**Study Questions on a Binder for a Hydrogenase Maturation Protease**

The target is a hydrogenase maturation protease from Myxococcota, and the chain shown may be one domain of it. The site poses a mixed chemical problem. Its helices and loops offer a broad greasy surface, including Leu101, Leu103, Ala106, Leu107 and Pro50, while polar and charged groups sit among and around these residues. A binder must cover the first without stranding the second.

Target sequence: MDVVVRVIAIGQRAAGDDGVGPAVLDALRAQGTGEGVDLCEVNEPSALLPLLEDARRVILVDAALGGGGGVGTVHVLAEETLDVRDIAPISTHGLTVGQVLGLARALAPDKVCRDISIVAVSVERPACLAYGLSPEALAAVPRAAEAVRNLVAGAS

The starting binder is a 68-residue minibinder. Its strands lay Val10, Ile12, Leu27, Ile29, Ile36 and Ile38 against the target's helices, and Ile63 and Tyr65 reach the target's Pro50.

Starting binder sequence: HHFSLPAAPVEILAVEQISPNTRLYTLEIDGELFRIRIRDRPDRREYVLWPADRSEDDYIAPITYRYR

Co-folded model of the target and the binder:
Amino acid sequence: MDVVVRVIAIGQRAAGDDGVGPAVLDALRAQGTGEGVDLCEVNEPSALLPLLEDARRVILVDAALGGGGGVGTVHVLAEETLDVRDIAPISTHGLTVGQVLGLARALAPDKVCRDISIVAVSVERPACLAYGLSPEALAAVPRAAEAVRNLVAGAS
Amino acid sequence: HHFSLPAAPVEILAVEQISPNTRLYTLEIDGELFRIRIRDRPDRREYVLWPADRSEDDYIAPITYRYR
């Protein structure tokens, strides 16, 4: 089996700005990513568990609260520098990405990818948005996609 | 440790082999107790995770990973 770079978007398309990760994935698909890139979408962090293995690099794409710079700001974070004090997950149910990473490593310490980065897009906590991205989140999609492409290129 | 360990602390408290292809873990994630059942099948791996003070039917997420 080839060694791949896996890009995993986390979020729910029908939940306003929580759909920004999936939208970034759509942009990557439309532009193409080259060989050796595996594009995946999950709607909550627990689904990451089987996807963190068998990859040379994992790039997570998620909406986040905070982080400075205002709504639509794109942050690129390595796992070892991922301090949740400035960046918070948007979902309040289930496990966080940090909890899932800890769980994955406890269950399979020799198999989980060691090179994990996060491209986080700052959003406001969704209120009553039923569909679609805010203008700020929509505008961030191309910038987040470029950040992902840069990480993919650096993996070679 | 806050800067260098972004993954949440997880401790495996017990592992039980339920059948040849199924393991049940009891573990502490960020200070809370959970159970996870992992079942290996020829073509896929299945995960079910739930809080330890509830039944498996109250799962947080059932996950199926199909081998490619």

The structures and binding effects described here are all computed predictions; none has been measured. Each round tests substitutions on the best design so far.

Phe3 lies in the binder's first loop. Would p.Phe3Tyr leave the binder binding the target any differently from the starting design? Yes, more strongly, by prediction, and the substitution is carried forward. Phe3 only grazes the target's Glu80 and Thr81. Tyr3 hydrogen-bonds to the target's Asp62, packs among Ala64, Leu77, Ile87, Ala88, Pro89 and Ile118, and pairs backbone to backbone with Ile87. A likely reason is that tyrosine joins a greasy ring to a polar hydroxyl, suiting a pocket that has both characters.

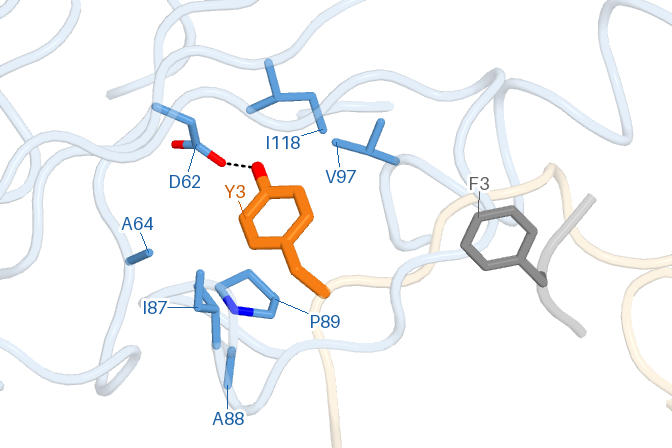
p.Phe3Tyr, with the old side chain in gray, the new one in orange and target residues including Asp62, Ile87 and Ile118 in blue. Only one of the repeated predictions is pictured each time, with dashes for its possible hydrogen bonds; the description keeps to bonds found in a majority of the models.

Consider p.Ser4Gly/p.Asp30Glu/p.Arg44Ser/p.Arg66His: two loop positions and two strand positions. Is the set beneficial, detrimental or neutral? Beneficial, the prediction says, and all four are kept. Gly4 forms a backbone hydrogen bond with the target's Gly98, which Ser4 only brushes. Glu30 keeps Asp30's hydrogen bond to Gln99 but not its packing there. Positions 44 and 66 have no steady target contact before or after. Elsewhere, the binder's Arg68 gains a salt bridge with the target's Asp38, and this attraction of opposite charges may contribute, though no single substitution can be credited.

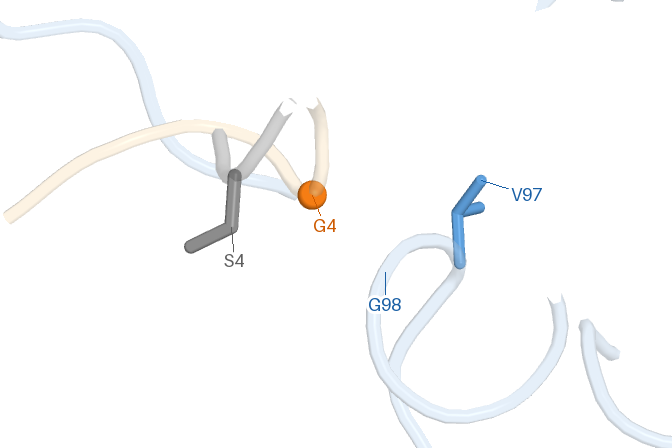
p.Ser4Gly beside the target's Val97 and Gly98.

Return to position 3 and try p.Tyr3His alone. Is this variant expected to keep, gain or lose binding? It is predicted to lose binding, so Tyr3 stays. His3 gives up the hydrogen bond to Asp62, the backbone pairing with Ile87 and the surrounding packing, and merely skims Glu79, Glu80, Thr81 and Leu82. Arg68's salt bridge with Asp38 goes too. Histidine's smaller, more polar ring probably fills this largely greasy pocket less well.

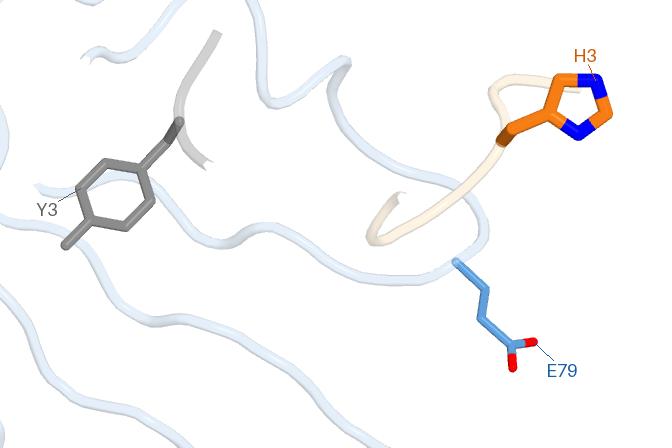
p.Tyr3His near the target's Glu79, with the old binder laid onto the new pose.

Now take p.Leu5Arg/p.Val10Thr/p.Arg45Leu/p.Ala61Thr, one loop position and three on strands. Will the set let the binder engage the target more strongly? No, about as strongly, in the model's estimate, and it is not adopted. Arg5 loses Leu5's packing on Leu77, Ala78 and Ile118. Thr10 keeps Leu103 and Ala106 but drops Gly102. Position 61 has little contact either way. Leu45 removes a positive charge sitting near the target's Lys111, and that relief may offset some of the loss, though the set cannot be untangled.

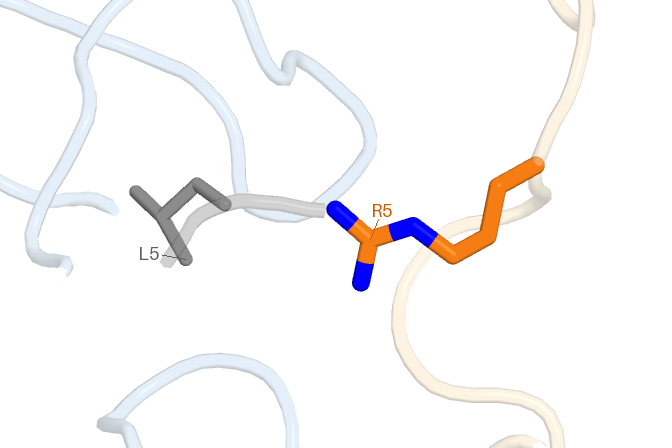
p.Leu5Arg, with the old binder laid onto the new pose and no target residue close enough to be drawn.

Suppose p.His2Arg/p.Tyr3Phe/p.Ala8Gly/p.Thr22Glu were made, three loop changes and one on a strand. Would the binder lose its grip? Yes, its grip is predicted to loosen greatly, and the set is rejected. Arg2 loses His2's packing on Val84 and Arg85. Phe3 still packs in the pocket but has no hydrogen bond to Asp62, as expected of a ring without a hydroxyl. Gly8 loses its backbone hydrogen bond with Gly98 and its packing on Gln99. Position 22 touches nothing steadily. The whole binder also shifts, so the blame cannot be divided.

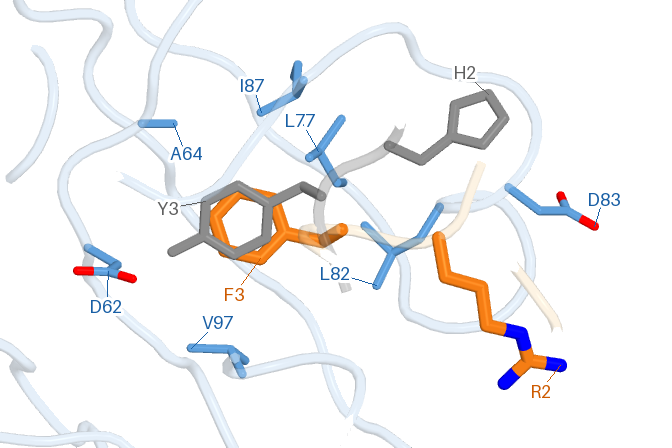
p.Tyr3Phe and p.His2Arg near target residues including Asp62, Ile87 and Val97.

Classify the effect of p.Ala8Pro/p.Ile36Pro, one in a loop and one on the third strand: increased, decreased or unchanged binding? Decreased, and by a wide margin, according to the prediction; neither is kept. Pro8 still packs on Gly98 and Gln99 but loses the backbone hydrogen bond with Gly98. Pro36 gives up Ile36's packing on Leu107 and only grazes Leu103. Proline has no backbone NH and fits poorly into strands, which probably hurts, although the two effects are not separated.

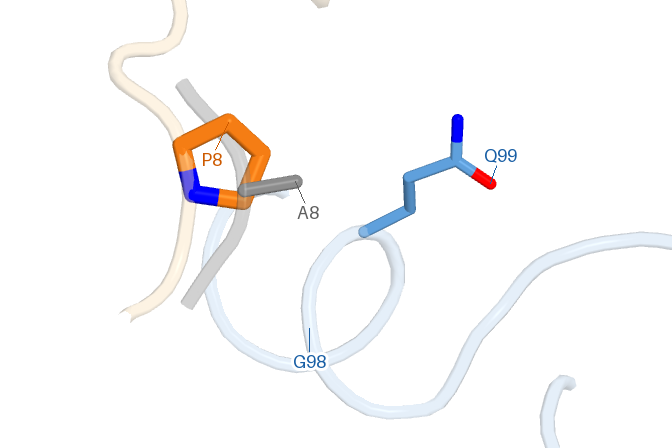
p.Ala8Pro against the target's Gly98 and Gln99.

Would p.Ile29Phe/p.Arg45Asp, both on strands, leave the binder binding any differently from the best design so far? Yes, far more weakly, by prediction, so both are dropped. Locally this is surprising: Phe29 packs on Gln99 and Leu103 just as Ile29 does, and Asp45 replaces a like charge near Lys111 with an opposite one. But the binder shifts. Tyr3 loses packing on Asp62, Leu5 on Ile118 and Ala7 on Leu101. The bulkier ring at 29 may force that movement, but the contacts do not prove it.

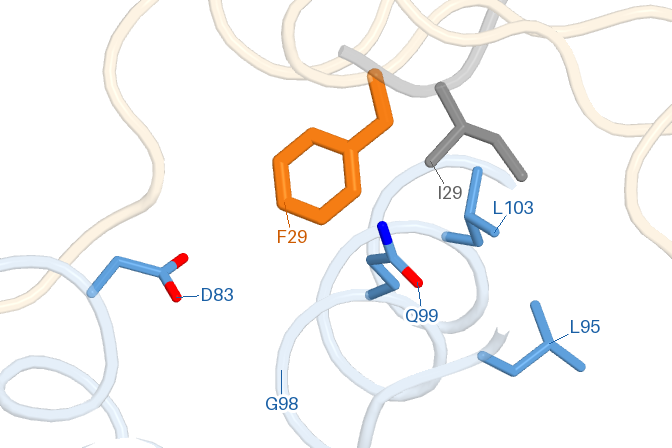
p.Ile29Phe near target residues including Leu95, Gln99 and Leu103.

Choose a label for p.Gly4Ala/p.Glu30Arg, both in loops: beneficial, detrimental or neutral? Detrimental, and strongly so, in the prediction; Gly4 and Glu30 remain. In the best design so far, Gly4 pairs with Gly98 through its backbone and Glu30 hydrogen-bonds to Gln99. The variant's placement on the target is too uncertain for its contacts to be read. Swapping a negative side chain for a long positive one may upset the spot beside Gln99, but Ala4 could be equally responsible.

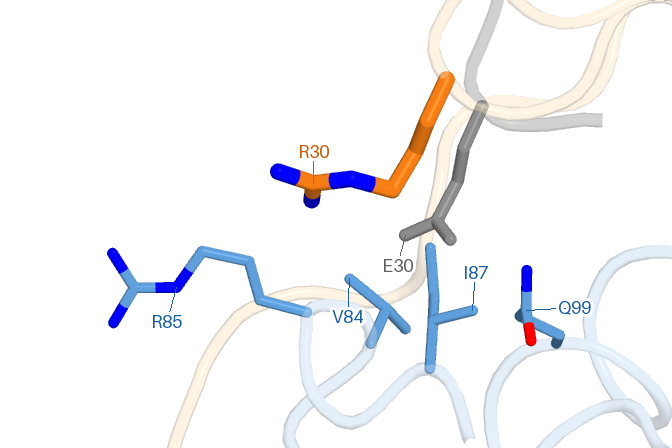
p.Glu30Arg near the target's Val84, Arg85, Ile87 and Gln99.

Is the p.Tyr25Asn/p.Ile63Lys variant, with changes on the second and fifth strands, expected to keep, gain or lose binding? It is predicted to lose a great deal, and the design stays as it was. Asn25 only skims Leu107, where Tyr25 packs firmly. Lys63 gives up Ile63's packing on Ser46, Ala47 and Pro50, with just a glancing approach to Asn43 and Ala47. Both changes put polar groups where greasy ones were packing, a probable cause of the fall.

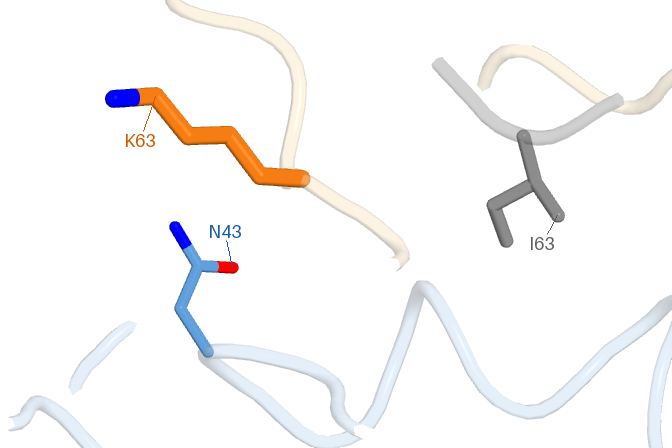
p.Ile63Lys near the target's Asn43, with the old binder laid onto the new pose.

Leu27 sits on the second strand and packs on the target's Leu103. Will p.Leu27Lys, made alone, let the binder engage the target more strongly? No, far less strongly, the model predicts, so Leu27 is retained. No trustworthy placement emerges for the variant, leaving its new contacts unknown. The likely trouble is a positive charge brought to a greasy part of the helix surface.

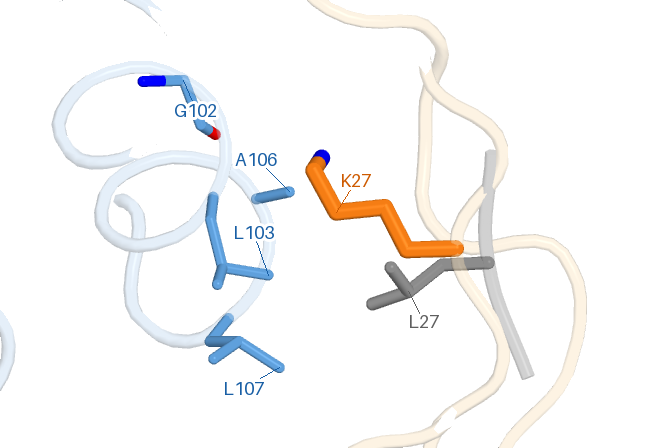
p.Leu27Lys, laid onto the earlier design's pose, near the target's Gly102, Leu103, Ala106 and Leu107.

If p.Tyr65Val were made on the fifth strand, would the binder lose grip on the target? Yes, its grip is predicted to loosen, and Tyr65 stays. Val65 still packs on Pro50 but no longer on Leu51, and Arg68's salt bridge with Asp38 disappears. Valine is smaller and lacks a ring, so it probably covers less of this surface.

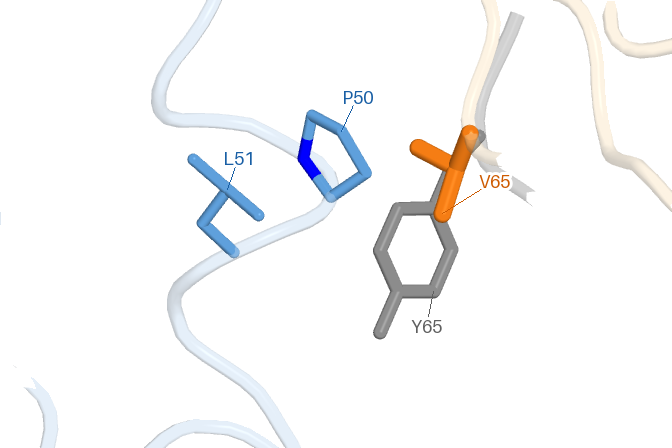
p.Tyr65Val beside the target's Pro50 and Leu51.

Classify p.Ala8Ser/p.Ala61Val, one loop change and one strand change, as increasing, decreasing or not changing binding. Unchanged, by prediction, and the pair is not carried forward. Ser8 keeps the backbone hydrogen bond with Gly98 and the packing on Gln99, and its side chain adds a hydrogen bond to Gln99's backbone. Val61 packs on Ser46, which Ala61 only grazes. Serine is small enough to preserve the loop's contacts, it seems, but the contacts do not explain why the additions bring no gain.

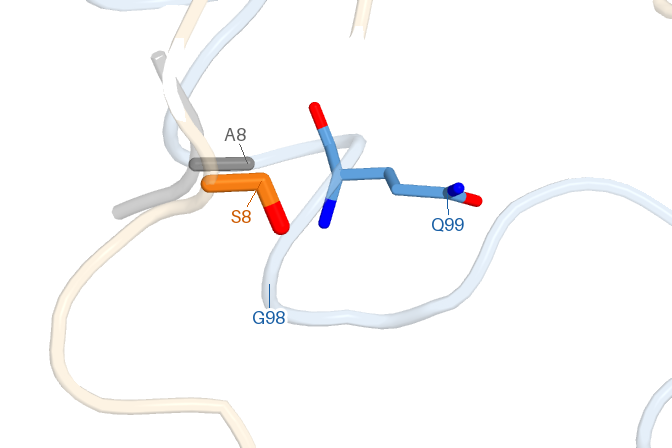
p.Ala8Ser beside the target's Gly98 and Gln99.

Would p.Ala8Ile/p.Leu49His, in a loop and on the fourth strand, change binding relative to the best design so far? Yes, it is predicted to be much weaker, and both are turned down. Ile8 packs on Gly98 and Gln99 but loses the backbone hydrogen bond with Gly98. His49 keeps Leu95 and loses Leu103. Ala7, Ile29 and Ile36 also lose packing on Leu101, Leu103 and Leu107 respectively. Isoleucine's bulk may push the loop away, though His49 shares the suspicion.

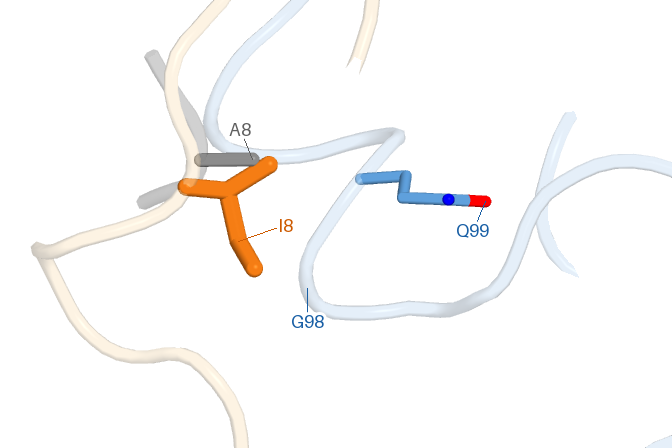
p.Ala8Ile beside the target's Gly98 and Gln99.

What label fits p.Tyr25Met, a single change on the second strand: beneficial, detrimental or neutral? Detrimental, according to the prediction, so Tyr25 is kept. Met25 still packs on Leu107. The losses lie elsewhere: Leu27 and Ile29 no longer pack on Leu103, nor Tyr47 on Pro50. Methionine lacks tyrosine's rigid ring and may support its neighbors less well.

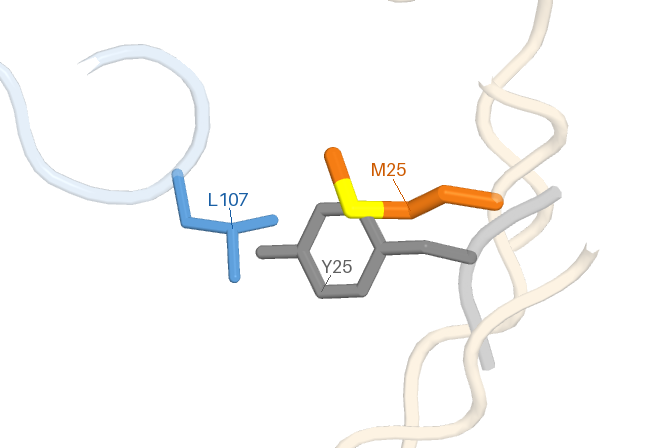
p.Tyr25Met beside the target's Leu107.

Is p.Leu49Phe/p.Tyr65Glu, on the fourth and fifth strands, likely to keep, gain or lose binding? Likely to lose much of it, by prediction; neither is adopted. Phe49 holds the same packing on Leu95 and Leu103 as Leu49. Glu65 keeps Pro50 but loses Leu51, while Ile29, Ile36 and Tyr47 lose packing elsewhere. A negative charge on this greasy patch is a plausible culprit, but the pair is not separated.

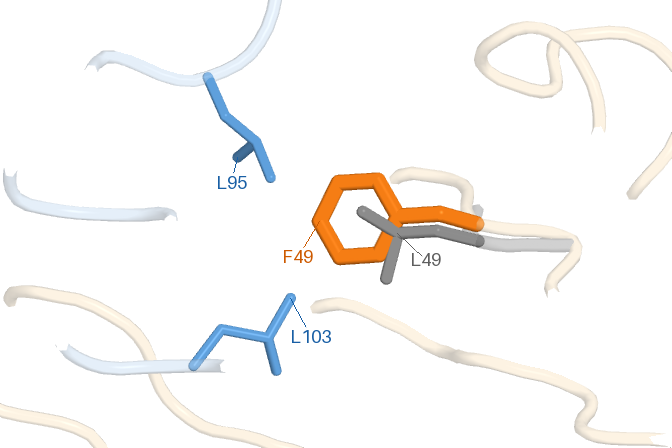
p.Leu49Phe beside the target's Leu95 and Leu103.

Will p.Tyr3Trp/p.Leu27Met/p.Glu30His/p.Ala61Thr, two loop and two strand changes, let the binder engage the target more strongly? No, far less strongly, the prediction says, and the set is discarded. Trp3 packs widely, adding Val97 and Ala120, but loses the hydrogen bond to Asp62, and its backbone pairs with Gly98 instead of Ile87. Ala8 loses its own pairing with Gly98. Met27 still packs on Leu103 and adds Leu107, His30 packs on Gln99 without the hydrogen bond, and Thr61 contributes little. Tryptophan's size may disturb the loop, but it is one change among four.

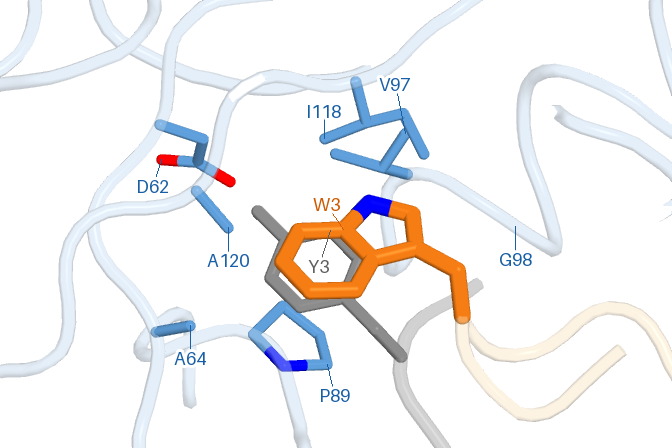
p.Tyr3Trp near target residues including Asp62, Val97, Gly98 and Ala120.

If p.Leu5Phe/p.Pro62Arg were made, in the first loop and on the fifth strand, would the binder lose its grip? No, its grip is predicted to tighten, and both are carried forward. Phe5 keeps Leu5's packing on Leu77, Ala78 and Ile118 and adds Glu79, Leu101 and Ile116. Position 62 has no steady contact before or after. Tyr3 loses Ala64, and Arg68 loses its salt bridge with Asp38. The larger aromatic ring probably fills the greasy pocket better, although the pair was not tested apart.

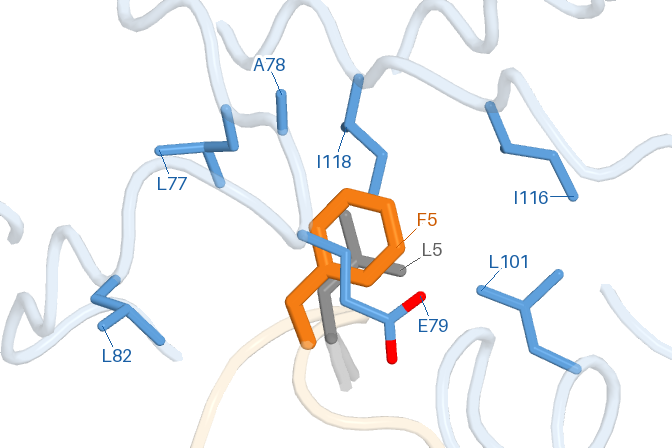
p.Leu5Phe near target residues including Leu77, Leu101, Ile116 and Ile118.

Classify the effect of p.Tyr3Trp/p.Glu30Tyr/p.Ala61Lys/p.Ile63Leu, two loop and two strand changes, on binding. Decreased, and heavily, by prediction, so none is kept. Trp3 leaves Tyr3's pocket and packs only on Val84, while Phe5 loses Leu77, Ala78 and Ile116. Tyr30 packs on Gln99 but loses the hydrogen bond. Leu63 keeps Ala47 and Pro50 but not Ser46. Lys61 does gain a salt bridge with Glu44. The binder shifts as a whole, perhaps because tryptophan is too large here, but the set hides each share.

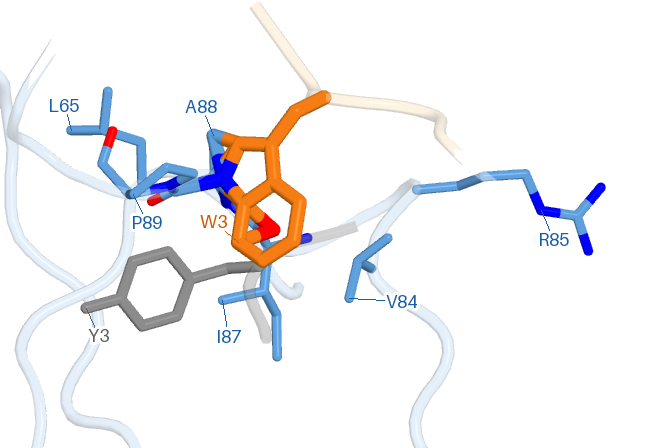
p.Tyr3Trp near target residues including Val84, Ile87 and Pro89, with the old binder laid onto the new pose.

Would p.Leu49Tyr, alone on the fourth strand, leave the binder binding any differently from the best design so far? No, essentially no differently, in the prediction, and Leu49 stays. Tyr49 still packs on Leu95, adds packing and a hydrogen bond at Ser46, and hydrogen-bonds through its side chain to Leu95's backbone. Phe34 gains packing on Leu95 while Ile60 loses it. The contacts alone do not explain why the new hydrogen bonds yield no gain.

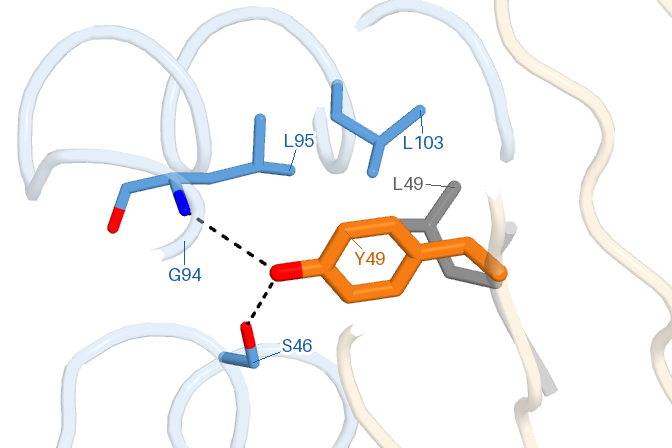
p.Leu49Tyr near the target's Ser46, Gly94, Leu95 and Leu103.

The overall best is therefore the design carrying p.Phe3Tyr, p.Ser4Gly, p.Leu5Phe, p.Asp30Glu, p.Arg44Ser, p.Pro62Arg and p.Arg66His, predicted to bind far more strongly than the start.

Best binder sequence: HHYGFPAAPVEILAVEQISPNTRLYTLEIEGELFRIRIRDRPDSREYVLWPADRSEDDYIARITYHYR

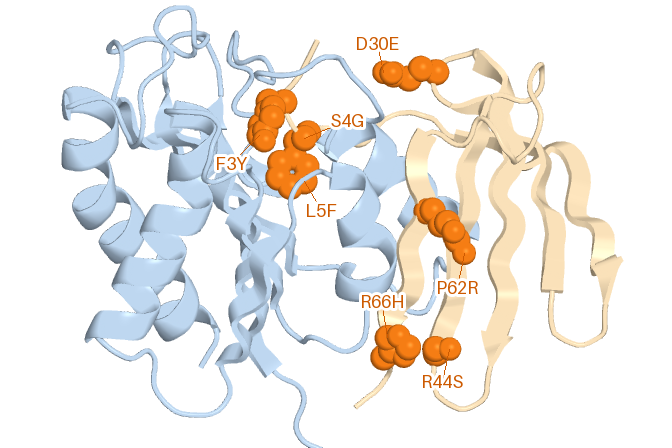
The whole final complex, with the target in pale blue, the binder in pale orange and the side chains that differ from the start as orange spheres.

What does this target want from a binder? The predictions favor a first loop that fills the pocket: tyrosine at 3, where a ring and a hydroxyl both find partners, and a greasy side chain at 5, probably phenylalanine. At 3, histidine alone is unfavorable, and tryptophan appears only in sets that fare badly. Position 8 seems to want a small residue that keeps the backbone pairing with Gly98; alanine serves and serine is tolerated, while glycine, proline and isoleucine occur only in losing combinations. Glutamate at 30 keeps a hydrogen bond to Gln99.

On the strands, the predictions favor leucine at 27, facing Leu103, and tyrosines at 25 and 65, facing Leu107 and the Pro50–Leu51 patch. Isoleucine at 63 also covers Pro50, and position 49 accepts leucine or tyrosine beside Leu95. The clearest thing to avoid is a charge at 27. Charges at 63 and 65 look unwise too, though each was tested only alongside another change. Finally, an added contact is not a guaranteed gain: several variants form new ones and are still predicted to bind no better, or worse.